Mutating a nanobody against a MerR family regulator

The target is a MerR family transcriptional regulator from Priestia.

Target sequence: MNTVNQFIDVSYHREKDGFEERKKVAKSIMDKELYEQFYPSEKFVYGDSYASVPNDLQLYVQQYDGGQEEVEVIAEFTNHLVIKDENVDDQTHDIIKVSLRKEENKWVVYSIEE

Starting nanobody, numbered sequentially: AVQLQASGGGFVQPGGSLRLSCAASGFIFGIEMTGWFRQAPGKEREFVSAILSTGILTYYADSVKGRFTISRDNSKNTVYLQMNSLRAEDTATYYCAATNSYYTTYDDPELYQYWGQGTQVTVSS

The predicted pose of the binder on its target:
Amino acid sequence: MNTVNQFIDVSYHREKDGFEERKKVAKSIMDKELYEQFYPSEKFVYGDSYASVPNDLQLYVQQYDGGQEEVEVIAEFTNHLVIKDENVDDQTHDIIKVSLRKEENKWVVYSIEE
Amino acid sequence: AVQLQASGGGFVQPGGSLRLSCAASGFIFGIEMTGWFRQAPGKEREFVSAILSTGILTYYADSVKGRFTISRDNSKNTVYLQMNSLRAEDTATYYCAATNSYYTTYDDPELYQYWGQGTQVTVSS
Repeated sequence: MNTVNQFIDVSYHREKDGFEERKKVAKSIMDKELYEQFYPSEKFVYGDSYASVPNDLQLYVQQYDGGQEEVEVIAEFTNHLVIKDENVDDQTHDIIKVSLRKEENKWVVYSIEE
Repeated sequence: AVQLQASGGGFVQPGGSLRLSCAASGFIFGIEMTGWFRQAPGKEREFVSAILSTGILTYYADSVKGRFTISRDNSKNTVYLQMNSLRAEDTATYYCAATNSYYTTYDDPELYQYWGQGTQVTVSS
């Protein structure tokens, strides 16, 4: 549950300010393959006027008893998009399935799907 | 990786219409913008149109405003370029491109990380 909160908070929070810090957190909680798909270039930039922020996160765990080495979580959240130079203030709704596995006593995200 | 497939080009008379498609596959969750560029022989690649992944904003080069419309179908991960009132000067290879970035320089090809194969549009009387 905490790992999925971090995953959404860093991977769906898209703006210039704090990007490199969030990218470092993402690297620590994703398997290598997924991370490279999210961050395919070392240079990645949002403009100063652009921000997309996840809000209202709800998590739904499917058949978890604490003994599994893999778990699937449904994440439902709202993306708040602001583009100041274009006077955009919009909200979109996402539902994704997040797949995690246990690696060396910590959970890592290895897949997402809609 | 993201793969882009551009299609829909062809031969058309001046005043005619064509609809281009750009189908995206692979890991598309990070794509913020998709755009169209074109290149005529002996000329530099130029911006045509772009659309945000949400569809809320669209951009057009001045030379195509009012004639071309960009749109998207999220269920098919496809972006379209409807080209109406075509002119001889619209003759070019059209390329679709996508990026994980958003910038006010949406018309700069260097912003775009992924490029499709071109599709030929020929407008001839």

All structures and binding outcomes here are predictions from modeled complexes, not measurements.

1. Does S101G outperform the starting design? Result: No, they are predicted to bind alike. In the binder's CDR3, serine hydrogen-bonds to the backbone of target V45, whereas glycine only grazes that stretch. The bond appears dispensable, and the starting design remains the current lead.

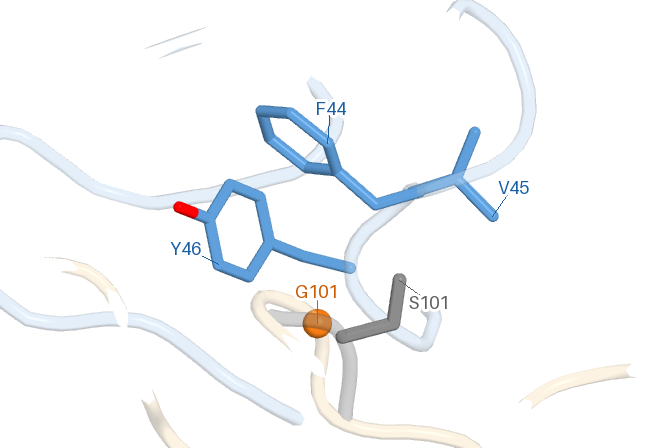
S101G beside target F44, V45 and Y46, with the old side chain gray, the new one orange and target residues blue. Here and below, any dashes link polar atoms that lie close in one sampled model; the description keeps to bonds found in a majority of the models.

2. What does F27P do to affinity? Result: It reduces predicted affinity. The CDR1 phenylalanine rests against target L34, Q37 and F38, all helical residues. Proline removes the aromatic ring and constrains the backbone; either could hurt, but the mutant cannot be placed reliably.

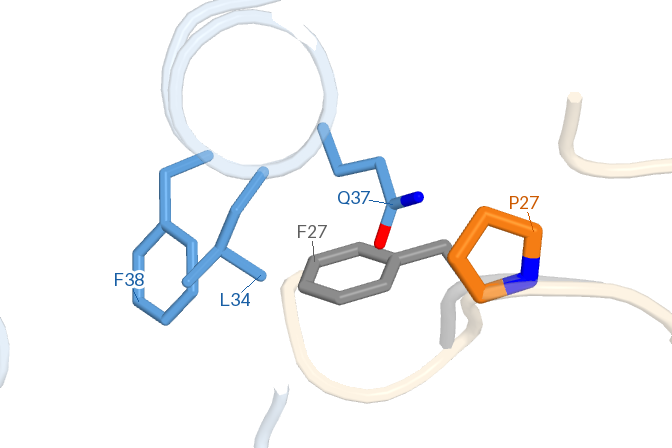
F27P with target L34, Q37 and F38.

3. Does Y102D compromise binding? Result: Yes, modeled binding is compromised. The CDR3 tyrosine lies against target Y50 and I83, and its backbone hydrogen-bonds to that of target G47. A short, charged aspartate probably suits this greasy surface poorly, though its pose is uncertain.

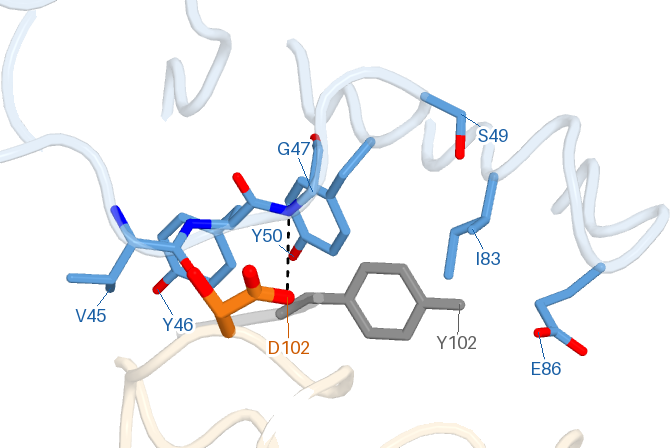
Y102D near target G47, Y50 and I83.

4. Should G30M be avoided? Result: No, it boosts predicted binding. Glycine at this CDR1 position makes no lasting contact, while methionine reaches target R14 and F38. Its flexible, nonpolar side chain plausibly fills unused space. This design becomes the current lead.

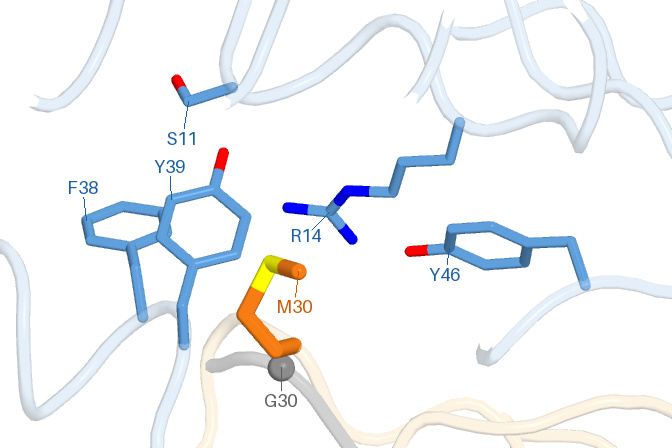
G30M near target R14, F38 and Y46.

5. Is it true that I28T+I56V+Q113F would leave binding unaffected? Result: No, computed binding rises greatly. In CDR3, glutamine 113 only brushes target P40 and S41, but phenylalanine settles against both and against F44. Binder position 28 in CDR1 stays out of steady contact, and the shorter V56 in CDR2 loses target D90 and most of its hold on V88. Elsewhere, binder M30 gains target Y46, binder L52 meets target I83, and binder Y59 hydrogen-bonds to target E86. Binder E32 loses target Y46 and its salt bridge to R14. The new ring is a plausible contributor, but this design cannot apportion credit. All three mutations join G30M in the current lead.

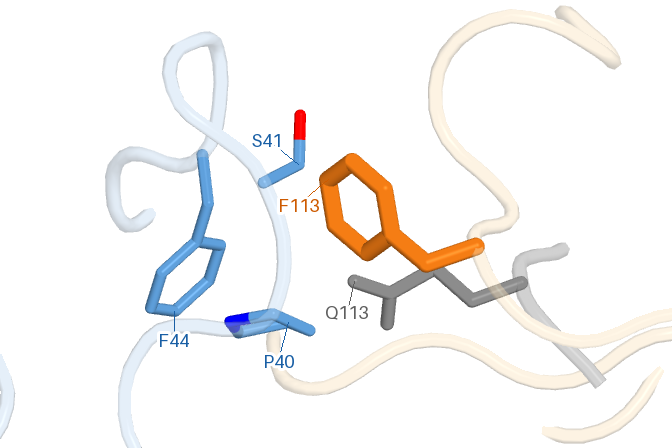
Q113F with target P40, S41 and F44.

6. Is L57Y worse at binding than the current lead? Result: Yes, it is predicted to be far worse. The CDR2 leucine sits against target E86 and V88. Tyrosine may be too bulky there, although no dependable pose is available to confirm that.

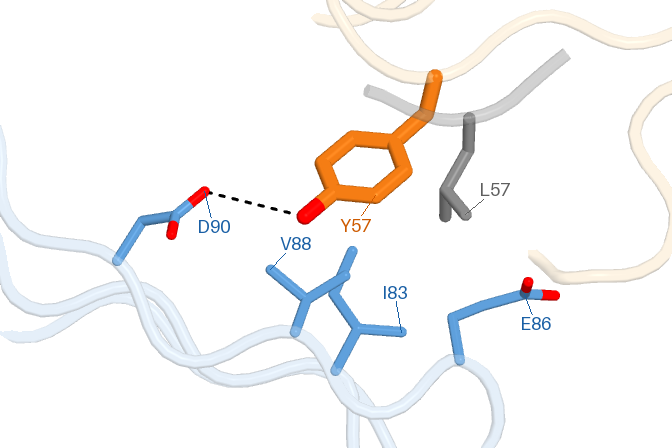
L57Y near target E86 and V88.

7. Does E32W outperform the current lead? Result: No, it underperforms by a wide margin in the prediction. Both glutamate and tryptophan touch target Y50 from CDR1. Around them, binder F27 loses target F38 and I112, while binder F29 and N100 pick up target F38. The large ring may force its neighbors into a poorer arrangement.

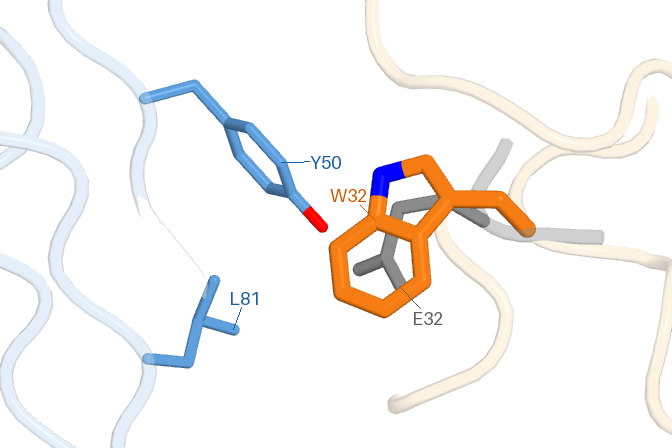
E32W with target Y50 and L81.

8. What does F113N do to affinity? Result: It lowers expected affinity. Asparagine keeps none of the ring's steady contacts with target P40, S41 and F44, and binder M30 and L52 lose the contacts gained in design 5. This single mutation supports the inference that binder F113 helps seat the wider interface.

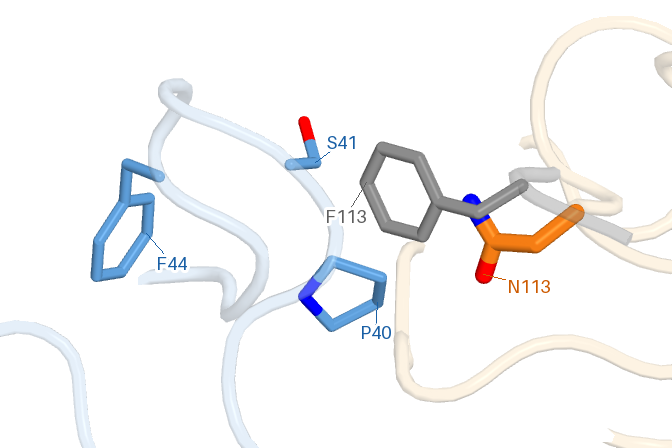
F113N with target P40, S41 and F44.

9. Does M30I+T104N+F113N compromise binding? Result: Yes, predicted binding suffers severely. Binder I30 keeps target F38 but exchanges Y46 for P40. In CDR3, N104 lacks threonine's hydrogen bond to target D85, and N113 leaves the phenylalanine's patch, merely skimming target K43. F113N alone costs less, so the other mutations probably add damage, in unknown shares.

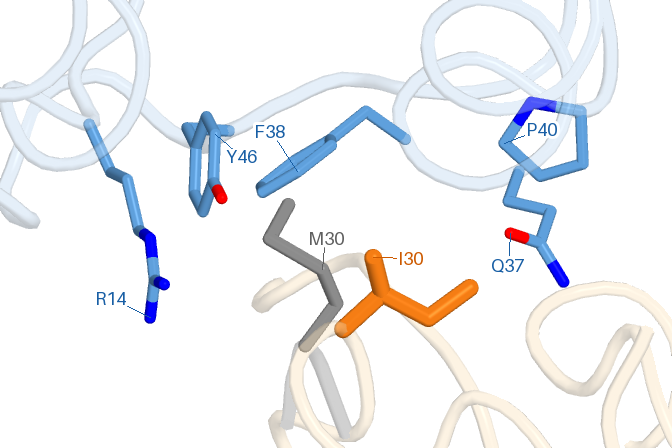
M30I near target F38, P40 and Y46.

10. Should V56I+N100D+F113L be avoided? Result: Yes, modeled binding drops steeply. Restoring binder I56 recovers target V88 and D90. In CDR3, however, both mutated positions let go of target F44, and leucine 113 retains only a glancing contact with target P40. The CDR2 gain apparently cannot offset those losses.

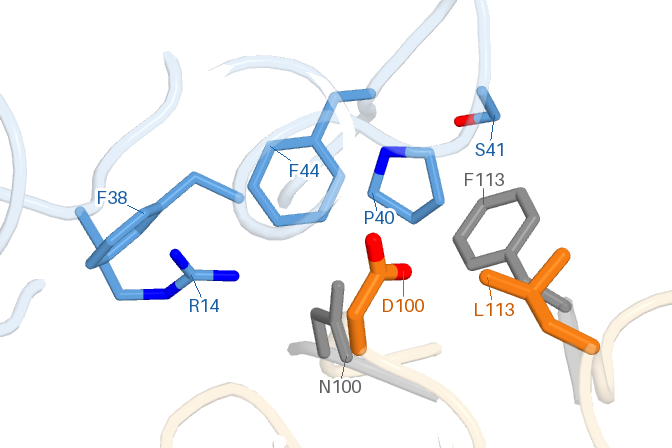
N100D and F113L near target F38, P40, S41 and F44.

11. Is it true that L57R would leave binding unaffected? Result: No, computed binding falls sharply. Arginine forms a salt bridge with target E86 and a hydrogen bond to its backbone, but gives up leucine's contact with target V88. Binder L52 also loses target I83. Together with L57Y, this suggests that a compact, nonpolar fit matters more here than charge pairing.

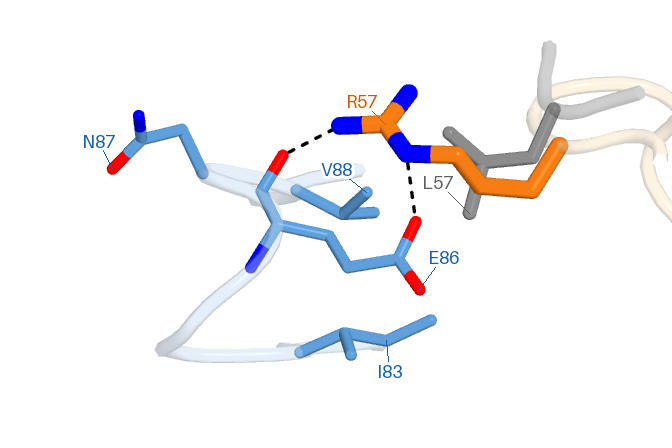
L57R near target I83, E86 and V88.

12. Is M30I+Y102Q+Y103F worse at binding than the current lead? Result: Yes, much worse, as modeled. In the current lead, binder M30 contacts target F38 and Y46, binder Y102 covers target S49, Y50 and I83, and binder Y103 lies along target Y46 and G47 while hydrogen-bonding to the V45 backbone. The mutant's placement is too uncertain to show what survives. Losing the ring at 102 is a suspect, given Y102D, but is not isolated here.

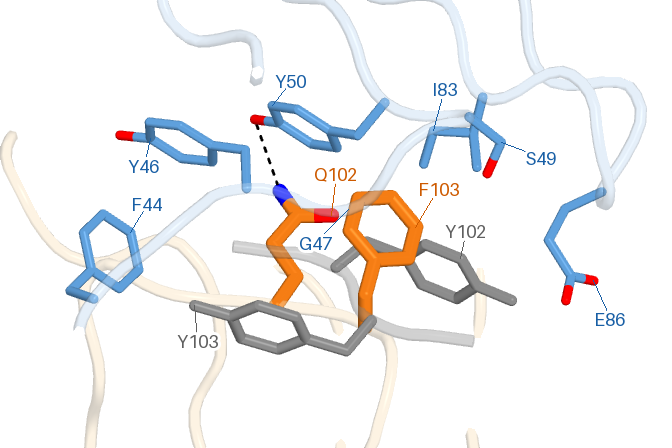
Y102Q and Y103F near target Y46, G47, Y50 and I83.

13. Does L52I+Y59F+Y114F outperform the current lead? Result: No, it is predicted to underperform badly. In CDR2, isoleucine 52 scarcely reaches target I83, and phenylalanine 59 loses the tyrosine's hydrogen bond and packing with target E86. In CDR3, position 114 disengages from target P40. Conservative as they look, these mutations may remove useful shape and hydroxyl groups, though their separate effects are unknown.

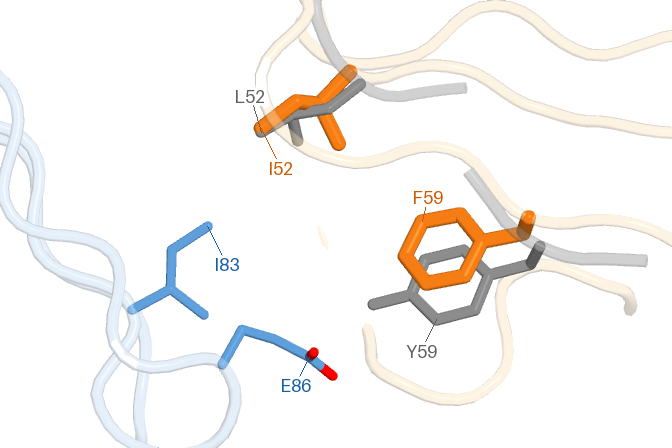
L52I and Y59F with target I83 and E86.

14. What does Y102P do to affinity? Result: It greatly reduces predicted affinity. Proline keeps target Y50 and adds Y46, but no longer reaches S49 or I83. Its short reach and rigid backbone probably both disturb the way CDR3 sits.

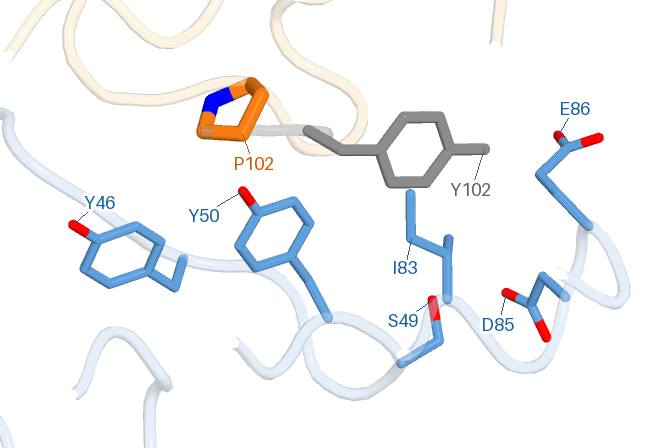
Y102P near target Y46, S49, Y50 and I83.

15. Does N100G+Y102F+F113W compromise binding? Result: Yes, binding is expected to weaken. Binder W113 preserves the contacts with target P40, S41 and F44, but glycine 100 nearly loses that same F44. Binder F102 keeps target Y50 and gains a backbone hydrogen bond with V45, while losing S49 and I83. The losses point toward binder positions 100 and 102, without clearing tryptophan.

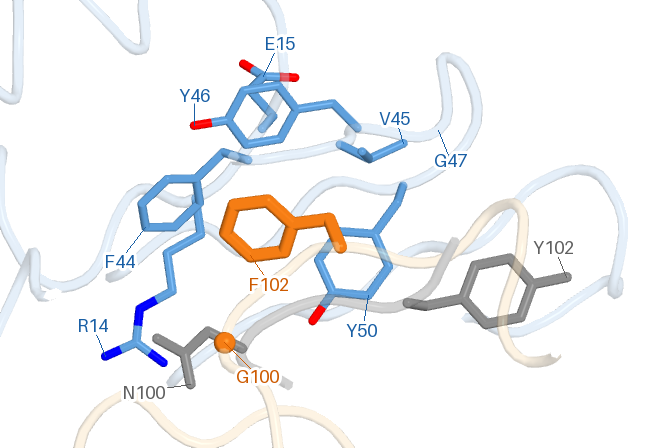
Y102F and N100G near target F44, V45 and Y50.

16. Should L52Y+V56L+T104N be avoided? Result: Not necessarily; the prediction is neutral. Binder Y52 still meets target I83, and binder N104 hydrogen-bonds to target D85, as it does not in design 9. Binder L56 sheds an already faint contact. Binder M30 loses target Y46 and binder L57 loses target V88, so neither contact alone seems decisive. The current lead is unchanged.

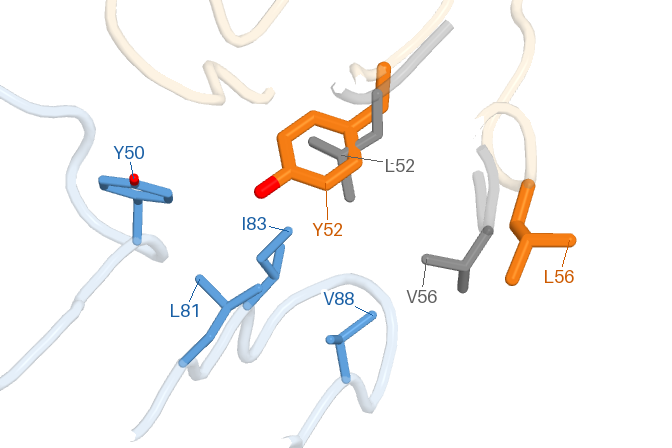
L52Y and V56L near target Y50, I83 and V88.

The best design overall is design 5, carrying I28T+G30M+I56V+Q113F. It is predicted to bind far better than the start, with moderate confidence in its modeled interface.

Final sequence: AVQLQASGGGFVQPGGSLRLSCAASGFTFMIEMTGWFRQAPGKEREFVSAILSTGVLTYYADSVKGRFTISRDNSKNTVYLQMNSLRAEDTATYYCAATNSYYTTYDDPELYFYWGQGTQVTVSS

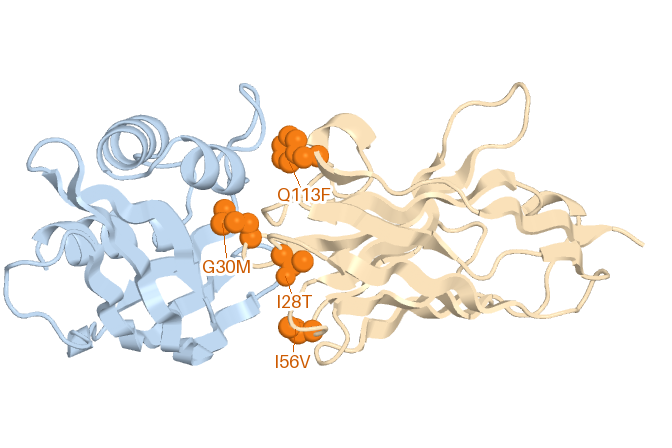
The final complex, with the target pale blue, the binder pale orange and side chains that differ from the start as orange spheres.

What does this target want from a binder? The predictions favor well-fitted nonpolar and aromatic side chains across all three loops. In CDR1, that means phenylalanine at 27 and methionine at 30, both meeting target F38. In CDR3, it means tyrosine at 102 against target Y50 and I83, and phenylalanine at 113 against target P40, S41 and F44. In CDR2, leucine is preferred at 57, beside target E86 and V88. The hydrogen bond from binder Y59 may also help, while binder positions 52, 56 and 104 seem to allow some variation, though that evidence comes only from combined mutations.

The predictions disfavor proline at binder positions 27 and 102, aspartate at 102, asparagine at 113, tryptophan at 32, and tyrosine or arginine at 57. They also give little reason to trade packing for salt bridges: the one between binder E32 and target R14 is absent from the best design and returns in many that are predicted to bind more weakly.